# Mutating a minibinder against a bacterial DUF1801 protein

## The starting interface

The starting design was a helical minibinder of 70 residues, directed at a bacterial DUF1801 domain-containing protein. All structures here were computed, and every effect on binding was a prediction from how a model judged the interface, with nothing measured.

Target sequence: MTTDAVAALLEDIRVLGENQHQLVQTVRMHLCHLFPAIKEEVKYGGIVFSQDGPFCGVYAYTQHVSVELSQGAKIRDAWGFLQGSGQFRRHLKLRCMADVAQQHLDDYLLLAYQATKH

Starting binder: RTVREKARESYDEVVEETGLSLAQIERIFEFAIAQGLLDDSNDEDEVAEALSRLAASADDDPELRAVVAQ

A model of the two together, with the target as the first chain:
């Protein structure tokens, strides 16, 4: 499941911060649970996730983890947590573990995948 | 403030942190905009961090390596 490149990136993220490492690992676990056949690839200094094409990515910053949704602009944002103003992409900012549930991560991940199919 | 204005305020710091030229950092910024990795919703700190992250990963990312090599 984890490639050498992903493992190396995760160690770089651990050096950046244990909170960011924990959040990235949590996002990965949620994606693997929701999408058992998901593929991971290191790109742009983060992890891009693909099932029938790429649909999201995760990027660590010093104060948060960003979950980027490739077609997030197509999502009707019922909870109001999506950020971004571009033509296609939106993102969630996760600052702590509680944000995973509070910002409805699993719901957004499912919607992000569905957005790539329509 | 636009993401371009935020990026310009960060360029000297990013150049110092990465050792890349200003022209290389500008190309990385334009790549980030084209890919949708940055937009106006990003604050100054996020823009600087994204530019530094992209620059640091360029040797291992073929698309970024090509951008930096221009």
């Amino acid at each position: 499941m984890t490639t050498d490149a992903v493992a190396a990136l995760l160690e770089d993220i651990r050096v950046l911060g244990e909170n960011q490492h924990q959040l990235v690992q949590t996002v990965r676990m949620h994606l693997c649970h929701l999408f058992p056949a998901i593929k991971e690839e290191v790109k742009y200094g983060g992890i891009v996730f693909s099932q029938d094409g790429p649909f999201c990515g995760v990027y660590a910053y010093t104060q948060h983890v960003s979950v980027e949704l490739s077609q997030g602009a197509k999502i009707r944002d019922a909870w109001g947590f999506l950020q971004g103003s571009g033509q296609f992409r939106r993102h969630l900012k996760l600052r702590c573990m509680a944000d995973v549930a509070q910002q409805h991560l699993d719901d957004y991940l499912l919607l992000a995948y569905q957005a790539t199919k329509h | 403030r636009t993401v371009r204005e935020k990026a310009r305020e960060s360029y000297d710091e990013v150049v110092e942190e990465t050792g890349l030229s200003l022209a290389q950092i500008e190309r990385i910024f334009e790549f980030a905009i084209a890919q949708g990795l940055l937009d106006d919703s990003n604050d100054e700190d996020e823009v600087a961090e994204a530019l530094s992250r992209l620059a640091a990963s360029a040797d291992d990312d073929p698309e970024l390596r090509a951008v930096v090599a221009q």

Binder F31, L37, L54 and L64 gathered around the target's loop residue Y44, to which binder Q35 and E63 made hydrogen bonds. Binder helix 3 lay across target Y59, Y61, T62 and H64, and binder D39 and S41 met the target loop at G84. Salt bridges joined binder E46 to target K93 and binder E63 to target K43.

Each step mutated the incumbent, the best design up to that point, and was compared with it. Mutations always refer to the binder.

## Helix 3 and the loop before it

Step 1 combined D39H with R53L and scored far below the starting design. In the loop, D39 had hydrogen-bonded to the backbone of target S85 and G86. On helix 3, R53 had bonded to the backbone of target Y44 and rested against G45 and Y59. Leucine cannot make such a side-chain bond, but the variant could not be placed reliably, and the two mutations' effects could not be separated.

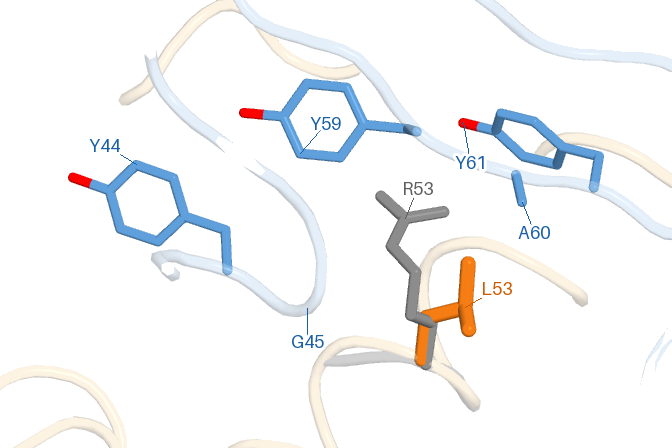
R53L laid onto the earlier design's pose near target Y44, G45 and Y59, with the old side chain gray, the new one orange and target residues blue. The close-ups each come from a single predicted structure, whose polar contacts are dashed; only those that persist from model to model count as bonds in the text.

In step 2, L54Q on helix 3 was expected to reduce affinity. Glutamine still touched target Y44, but a polar amide probably suited that aromatic ring less well than leucine had. Binder R53 also shifted, leaving target Y59 and trading its bond to the backbone of Y44 for one to the backbone of A60.

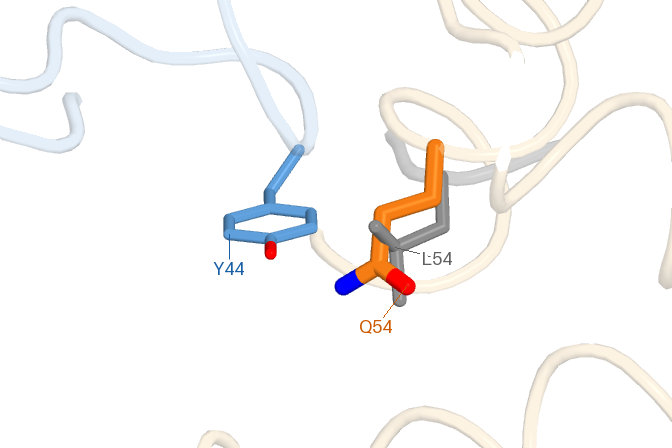
L54Q beside target Y44.

R53T, in step 3, gave a poorer predicted binder. No trustworthy pose emerged, so its contacts were unknown. Threonine is short and branched close to the backbone, and may have been unable to reach the target surface at G45 and Y59 that arginine had covered.

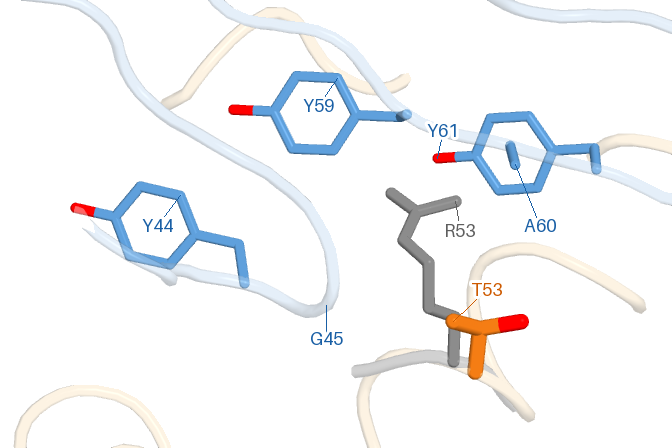
R53T near target Y44, G45 and Y59.

Step 4 paired D39E with R53Y, and the result was much less likely to bind, by the model. Glutamate kept the charge of D39 on a longer arm, while tyrosine put a bulky ring where flexible arginine had met target Y44, G45 and Y59. Either might have been a poor fit, but the placement was too uncertain to tell.

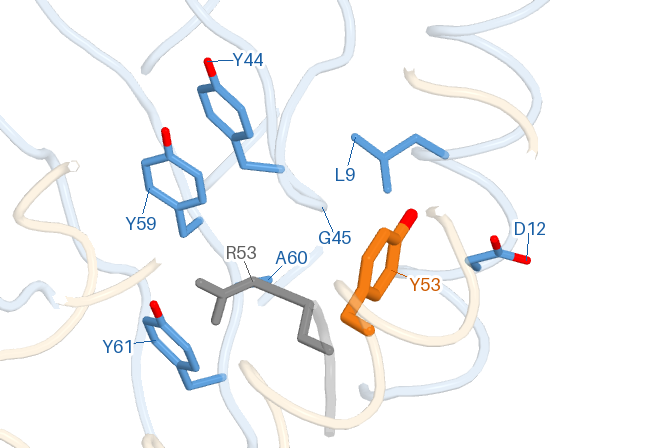
R53Y with target Y44, G45, Y59 and Y61.

E49R scored below the incumbent in step 5. From helix 3, E49 had lain against target Y61 and T62 and hydrogen-bonded to both the backbone and the side chain of T62. The variant had no dependable pose, but arginine's side chain donates hydrogen bonds and presumably could not replace a carboxylate that accepted them.

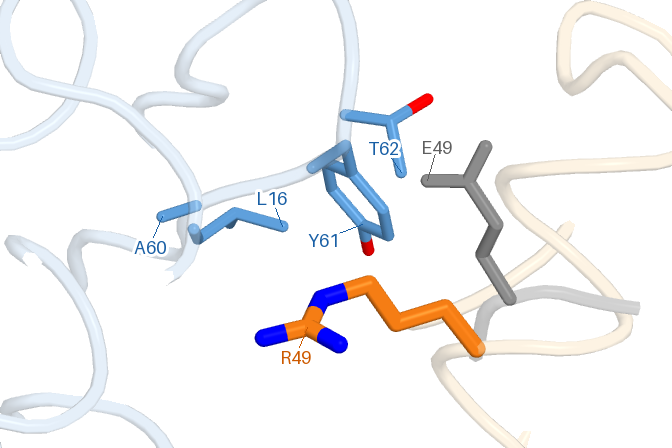
E49R near target Y61 and T62.

Step 6 introduced N42R, which was expected to enhance affinity and became the incumbent. The loop asparagine had only grazed target H91. Arginine rested against that histidine, hydrogen-bonded to it and formed a salt bridge with target E68, so both its length and its charge appeared useful. Binder D43 gained a salt bridge to target K93, and the backbone of binder G36 bonded to target R89. These gains seemed to outweigh the hydrogen bonds lost by binder Q35 and D39, and the approach of binder E46 to the like-charged target E68.

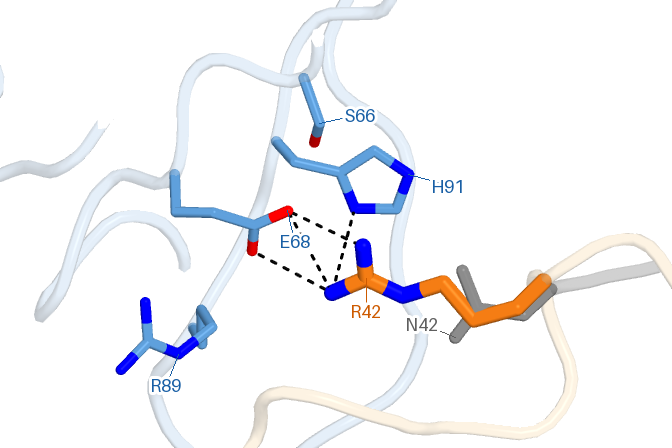
N42R with target S66, E68, R89 and H91.

## Charged positions across the interface

In step 7, E49Y and E63R together made a far poorer predicted binder. Y49 touched target L16 as well as Y61 and T62, but gave up the glutamate's hydrogen bonds to T62. On helix 4, R63 kept a hydrogen bond to target Y44 and lost the salt bridge to K43, as did nearby binder D61. Both mutations removed polar pairings, and either could have contributed.

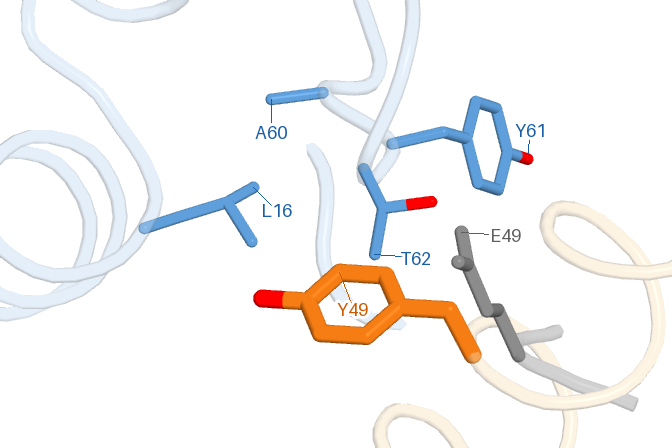
E49Y against target L16, Y61 and T62.

R42S, tried in step 8, was expected to reduce affinity sharply. Serine merely brushed target K93, and the salt bridge to E68 and the contacts with H91 disappeared. As with the original asparagine, a short, neutral side chain seemed unable to engage these strand residues.

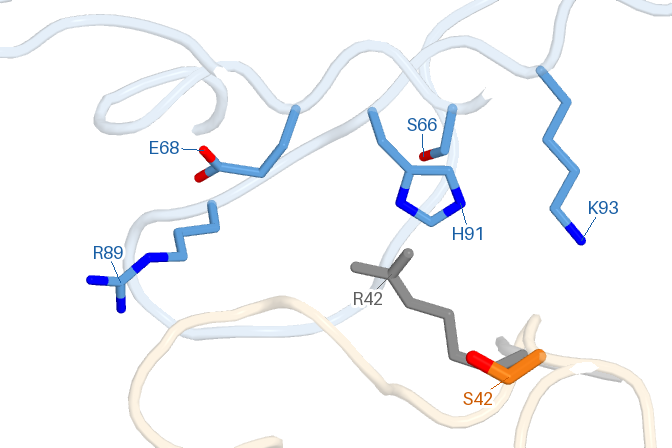
R42S near target E68, H91 and K93.

Step 9 tested D39H alone, and it scored well below the incumbent. In that incumbent, D39 had only skimmed target G84 and S85, so lost contacts hardly explained the size of the drop, and the variant could not be positioned with confidence. The aspartate may have helped shape the binder's own loop. The result suggested that D39H could have accounted for some of the loss in step 1.

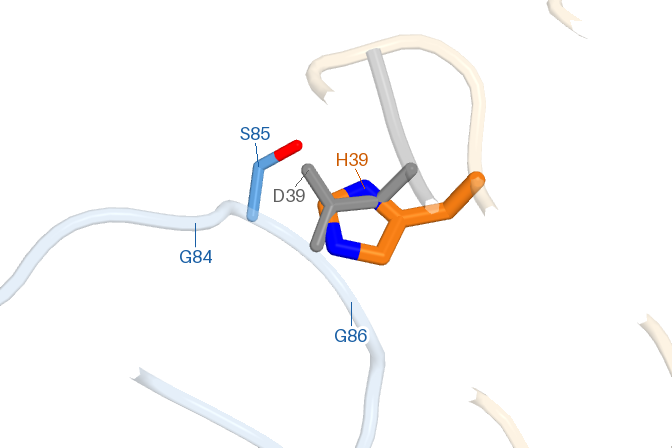
D39H near target G84, S85 and G86.

With E63K in step 10, the design scored about level with the incumbent, which was retained. Lysine made no lasting contact, giving up the salt bridge to target K43 and the hydrogen bond to Y44. Binder S57 and D61 picked up contacts with target Y44, perhaps in compensation. The K43 bridge therefore looked dispensable.

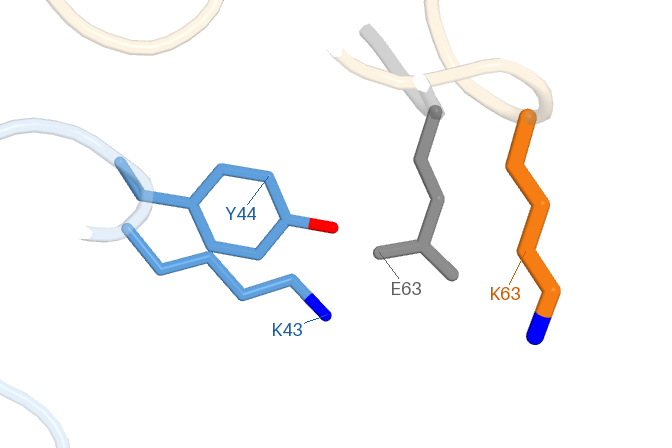
E63K with target K43 and Y44.

Step 11, E46H, left the design less likely to bind, by the model. From helix 3, E46 had touched target Y61 and H64, hydrogen-bonded to H64 and paired with K93. Histidine kept only the Y61 contact, and binder R42 lost its bridge to target E68. Removing the acid from beside E68 apparently did not repay the loss of its polar partners.

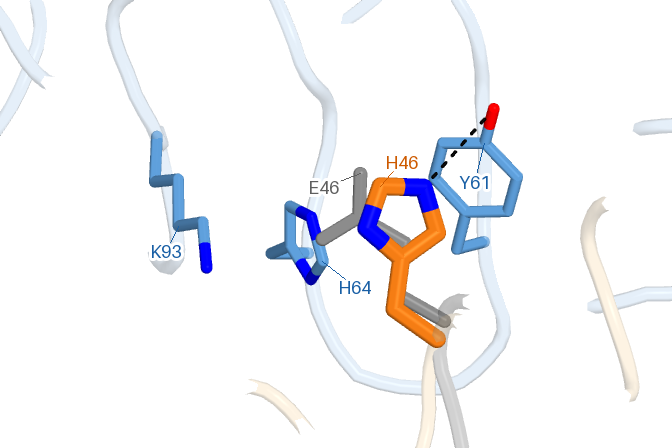
E46H with target Y61, H64 and K93.

E63R on its own, in step 12, produced a poorer predicted binder. Arginine held a hydrogen bond to target Y44, but the salt bridges from binder residues 61 and 63 to target K43 went, along with that from binder E46 to target K93. Lysine had lost the same bridges without a clear penalty, so charge reversal alone could not explain the drop, and the contacts left the difference unresolved.

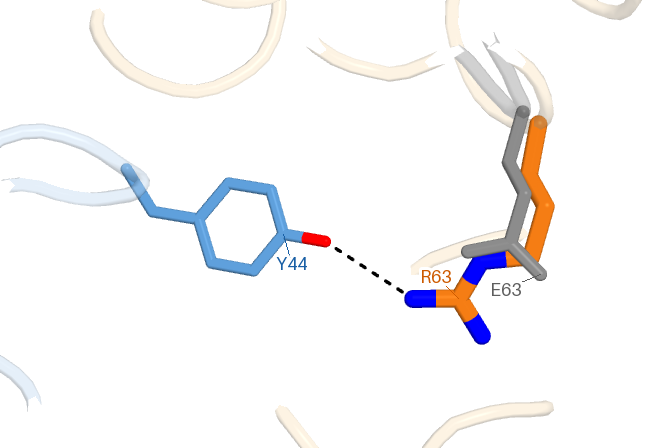
E63R beside target Y44, with the old binder laid onto the new pose.

In step 13, R53H was expected to leave affinity roughly unchanged, and it was not carried forward. In this incumbent, R53 lay against target G45 and Y61 and bonded to the backbone of A60. Histidine lost the bond but kept both surface contacts. Covering this patch may have mattered more than carrying a positive charge, although the earlier threonine had been tested in a different background.

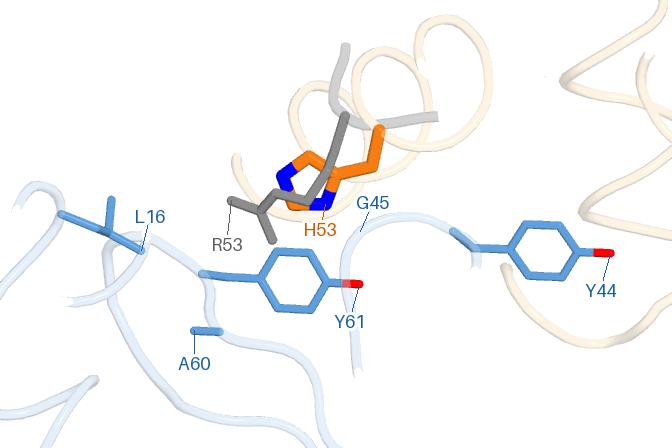
R53H near target G45, A60 and Y61.

## Around target Y44 and the Y61–T62 loop

Step 14 made L64Y on helix 4, which scored below the incumbent. Leucine had sat against target Y44, whereas tyrosine found no stable contact with the target, and binder E63 lost its hydrogen bond to Y44. The larger, more rigid side chain probably did not fit the space leucine had filled.

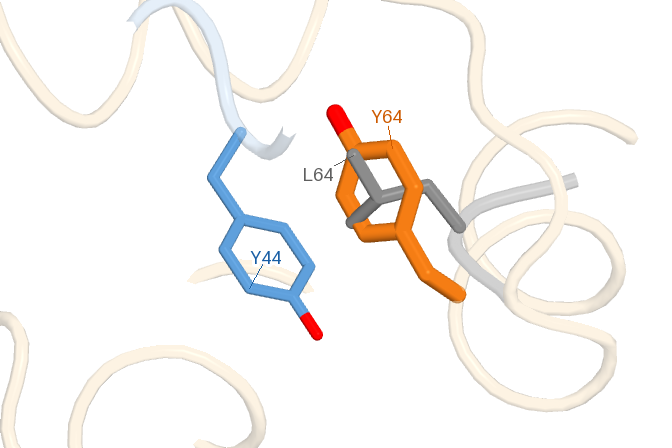
L64Y near target Y44.

D12G and L54M, combined in step 15, gave a better predicted binder, and both passed into the new incumbent. Position 12, on helix 1, had no persistent target contact before or after. M54 lay against target Y44 as leucine had, while binder E63 and A50 gained contacts with target Y44 and Y61, respectively. Flexible, nonpolar methionine may have suited the ring, which would agree with the poorer showing of glutamine. Neither mutation was tested alone, however, so neither could be credited.

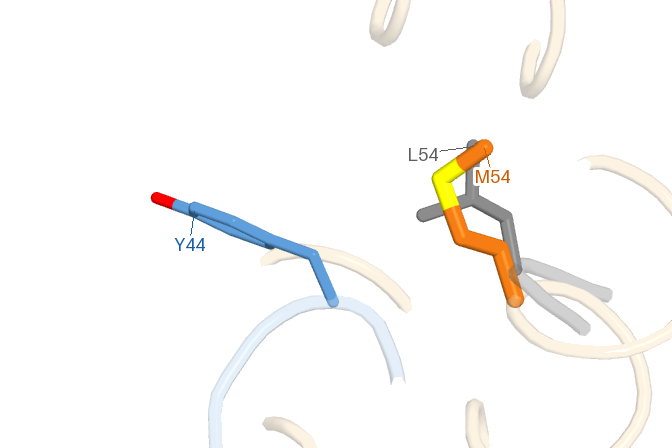
L54M against target Y44.

Step 16 tried E49Y by itself, and it was expected to reduce affinity. Tyrosine again reached target L16 and kept touching Y61 and T62, but made no hydrogen bond to T62. Binder A50 also lost contact with target Y61. Taken with E49R, this suggested that the glutamate's bonds were worth more than added bulk.

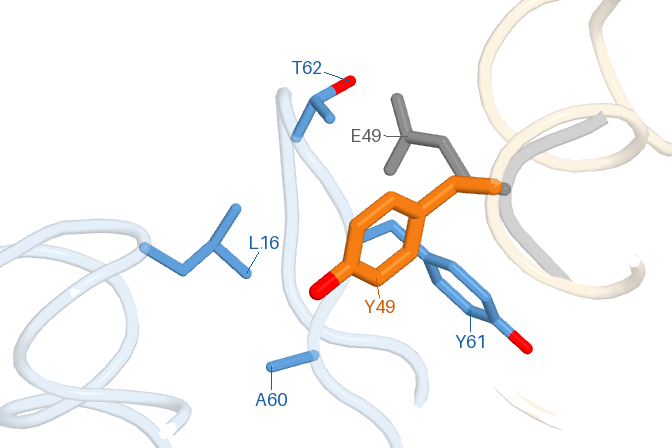
E49Y with target L16, A60, Y61 and T62.

G36A, in step 17, made the design far less likely to bind, by the model. The glycine had only lightly touched target E68 and R89, and the variant yielded no reliable pose, so contacts offered little explanation. Glycine can adopt backbone angles unfavorable to alanine, and the loop leaving helix 2 may have needed that freedom.

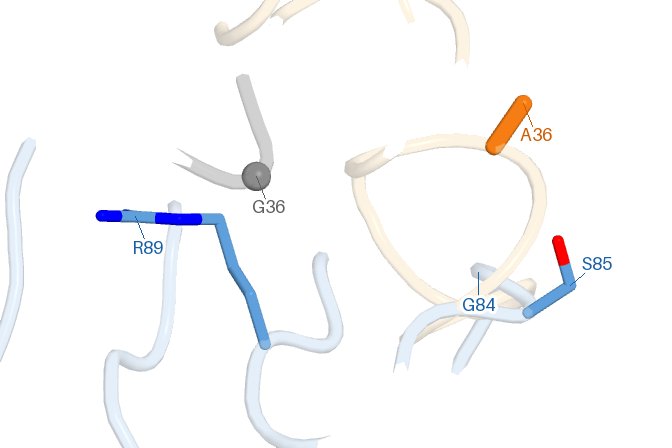
G36A laid onto the earlier design's pose near target G84, S85 and R89.

In step 18, E46L scored far below the incumbent. Leucine preserved the contacts with target Y61 and H64, but could neither hydrogen-bond to H64 nor pair with K93. Binder R42 also stopped resting against target H91. As with histidine, occupying the site seemed insufficient without the carboxylate.

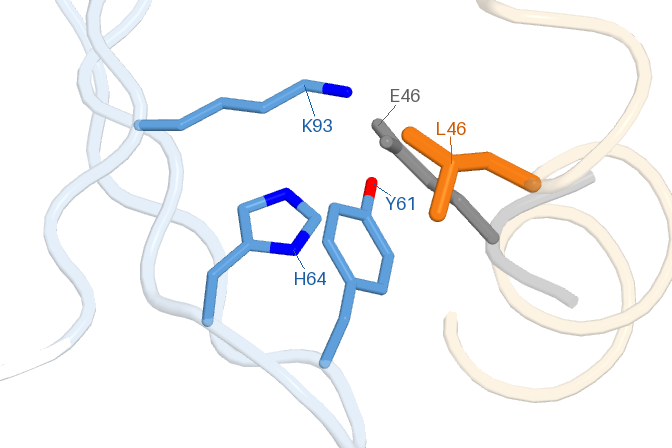
E46L with target Y61, H64 and K93.

Step 19 brought D45Q on helix 3, which was expected to enhance affinity and replaced the incumbent. Aspartate had made no consistent target contact, while the longer, neutral glutamine hydrogen-bonded to target T62. Binder D39 regained its bond to the backbone of target S85, and binder E46 no longer sat close to target E68. The new bond and the eased repulsion were both plausible contributors.

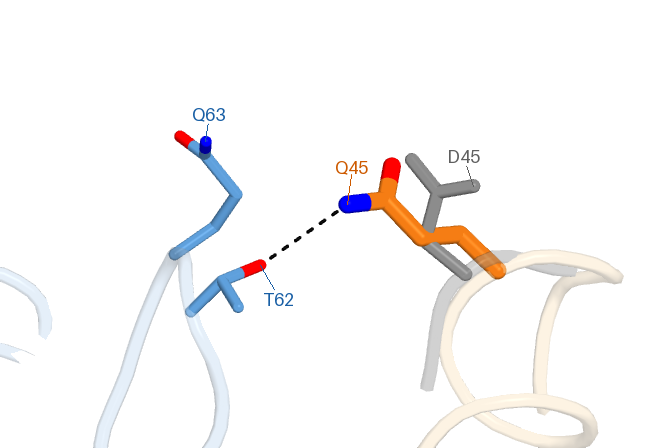
D45Q near target T62 and Q63.

## What the target wants from a binder

The best design carried D12G, N42R, D45Q and L54M. It was a far better predicted binder than the start, and its interface was modelled with confidence.

Final binder: RTVREKARESYGEVVEETGLSLAQIERIFEFAIAQGLLDDSRDEQEVAEALSRMAASADDDPELRAVVAQ

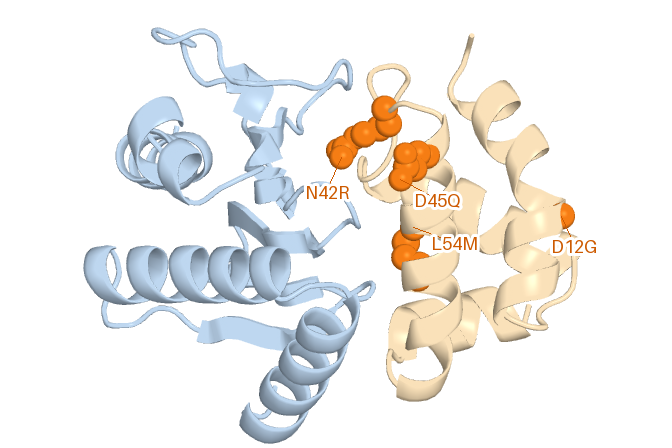
The whole final complex, with the target pale blue, the binder pale orange and side chains that differ from the start as orange spheres.

The predictions favored a nonpolar surround for target Y44, built from binder F31, L37, L64 and leucine or methionine at 54. Glutamine at 54 and tyrosine at 64 were disfavored. Methionine's advantage remained uncertain because it arrived with D12G.

Elsewhere, they favored specific polar partners: binder R42 for target E68 and H91, binder E46 for target H64 and K93, and binder E49 and Q45 for target T62. Short, neutral residues at 42 fared worse, as did every tested replacement of the glutamates at 46 and 49, even those that kept touching the target.

Binder position 53 accepted arginine or histidine over target G45, while threonine was disfavored in the starting background. Position 63 tolerated lysine in place of glutamate, but arginine scored lower. In the loop after helix 2, the predictions favored keeping binder G36 and D39 and avoiding alanine and histidine there, respectively, even though both original residues had barely met the target when mutated alone.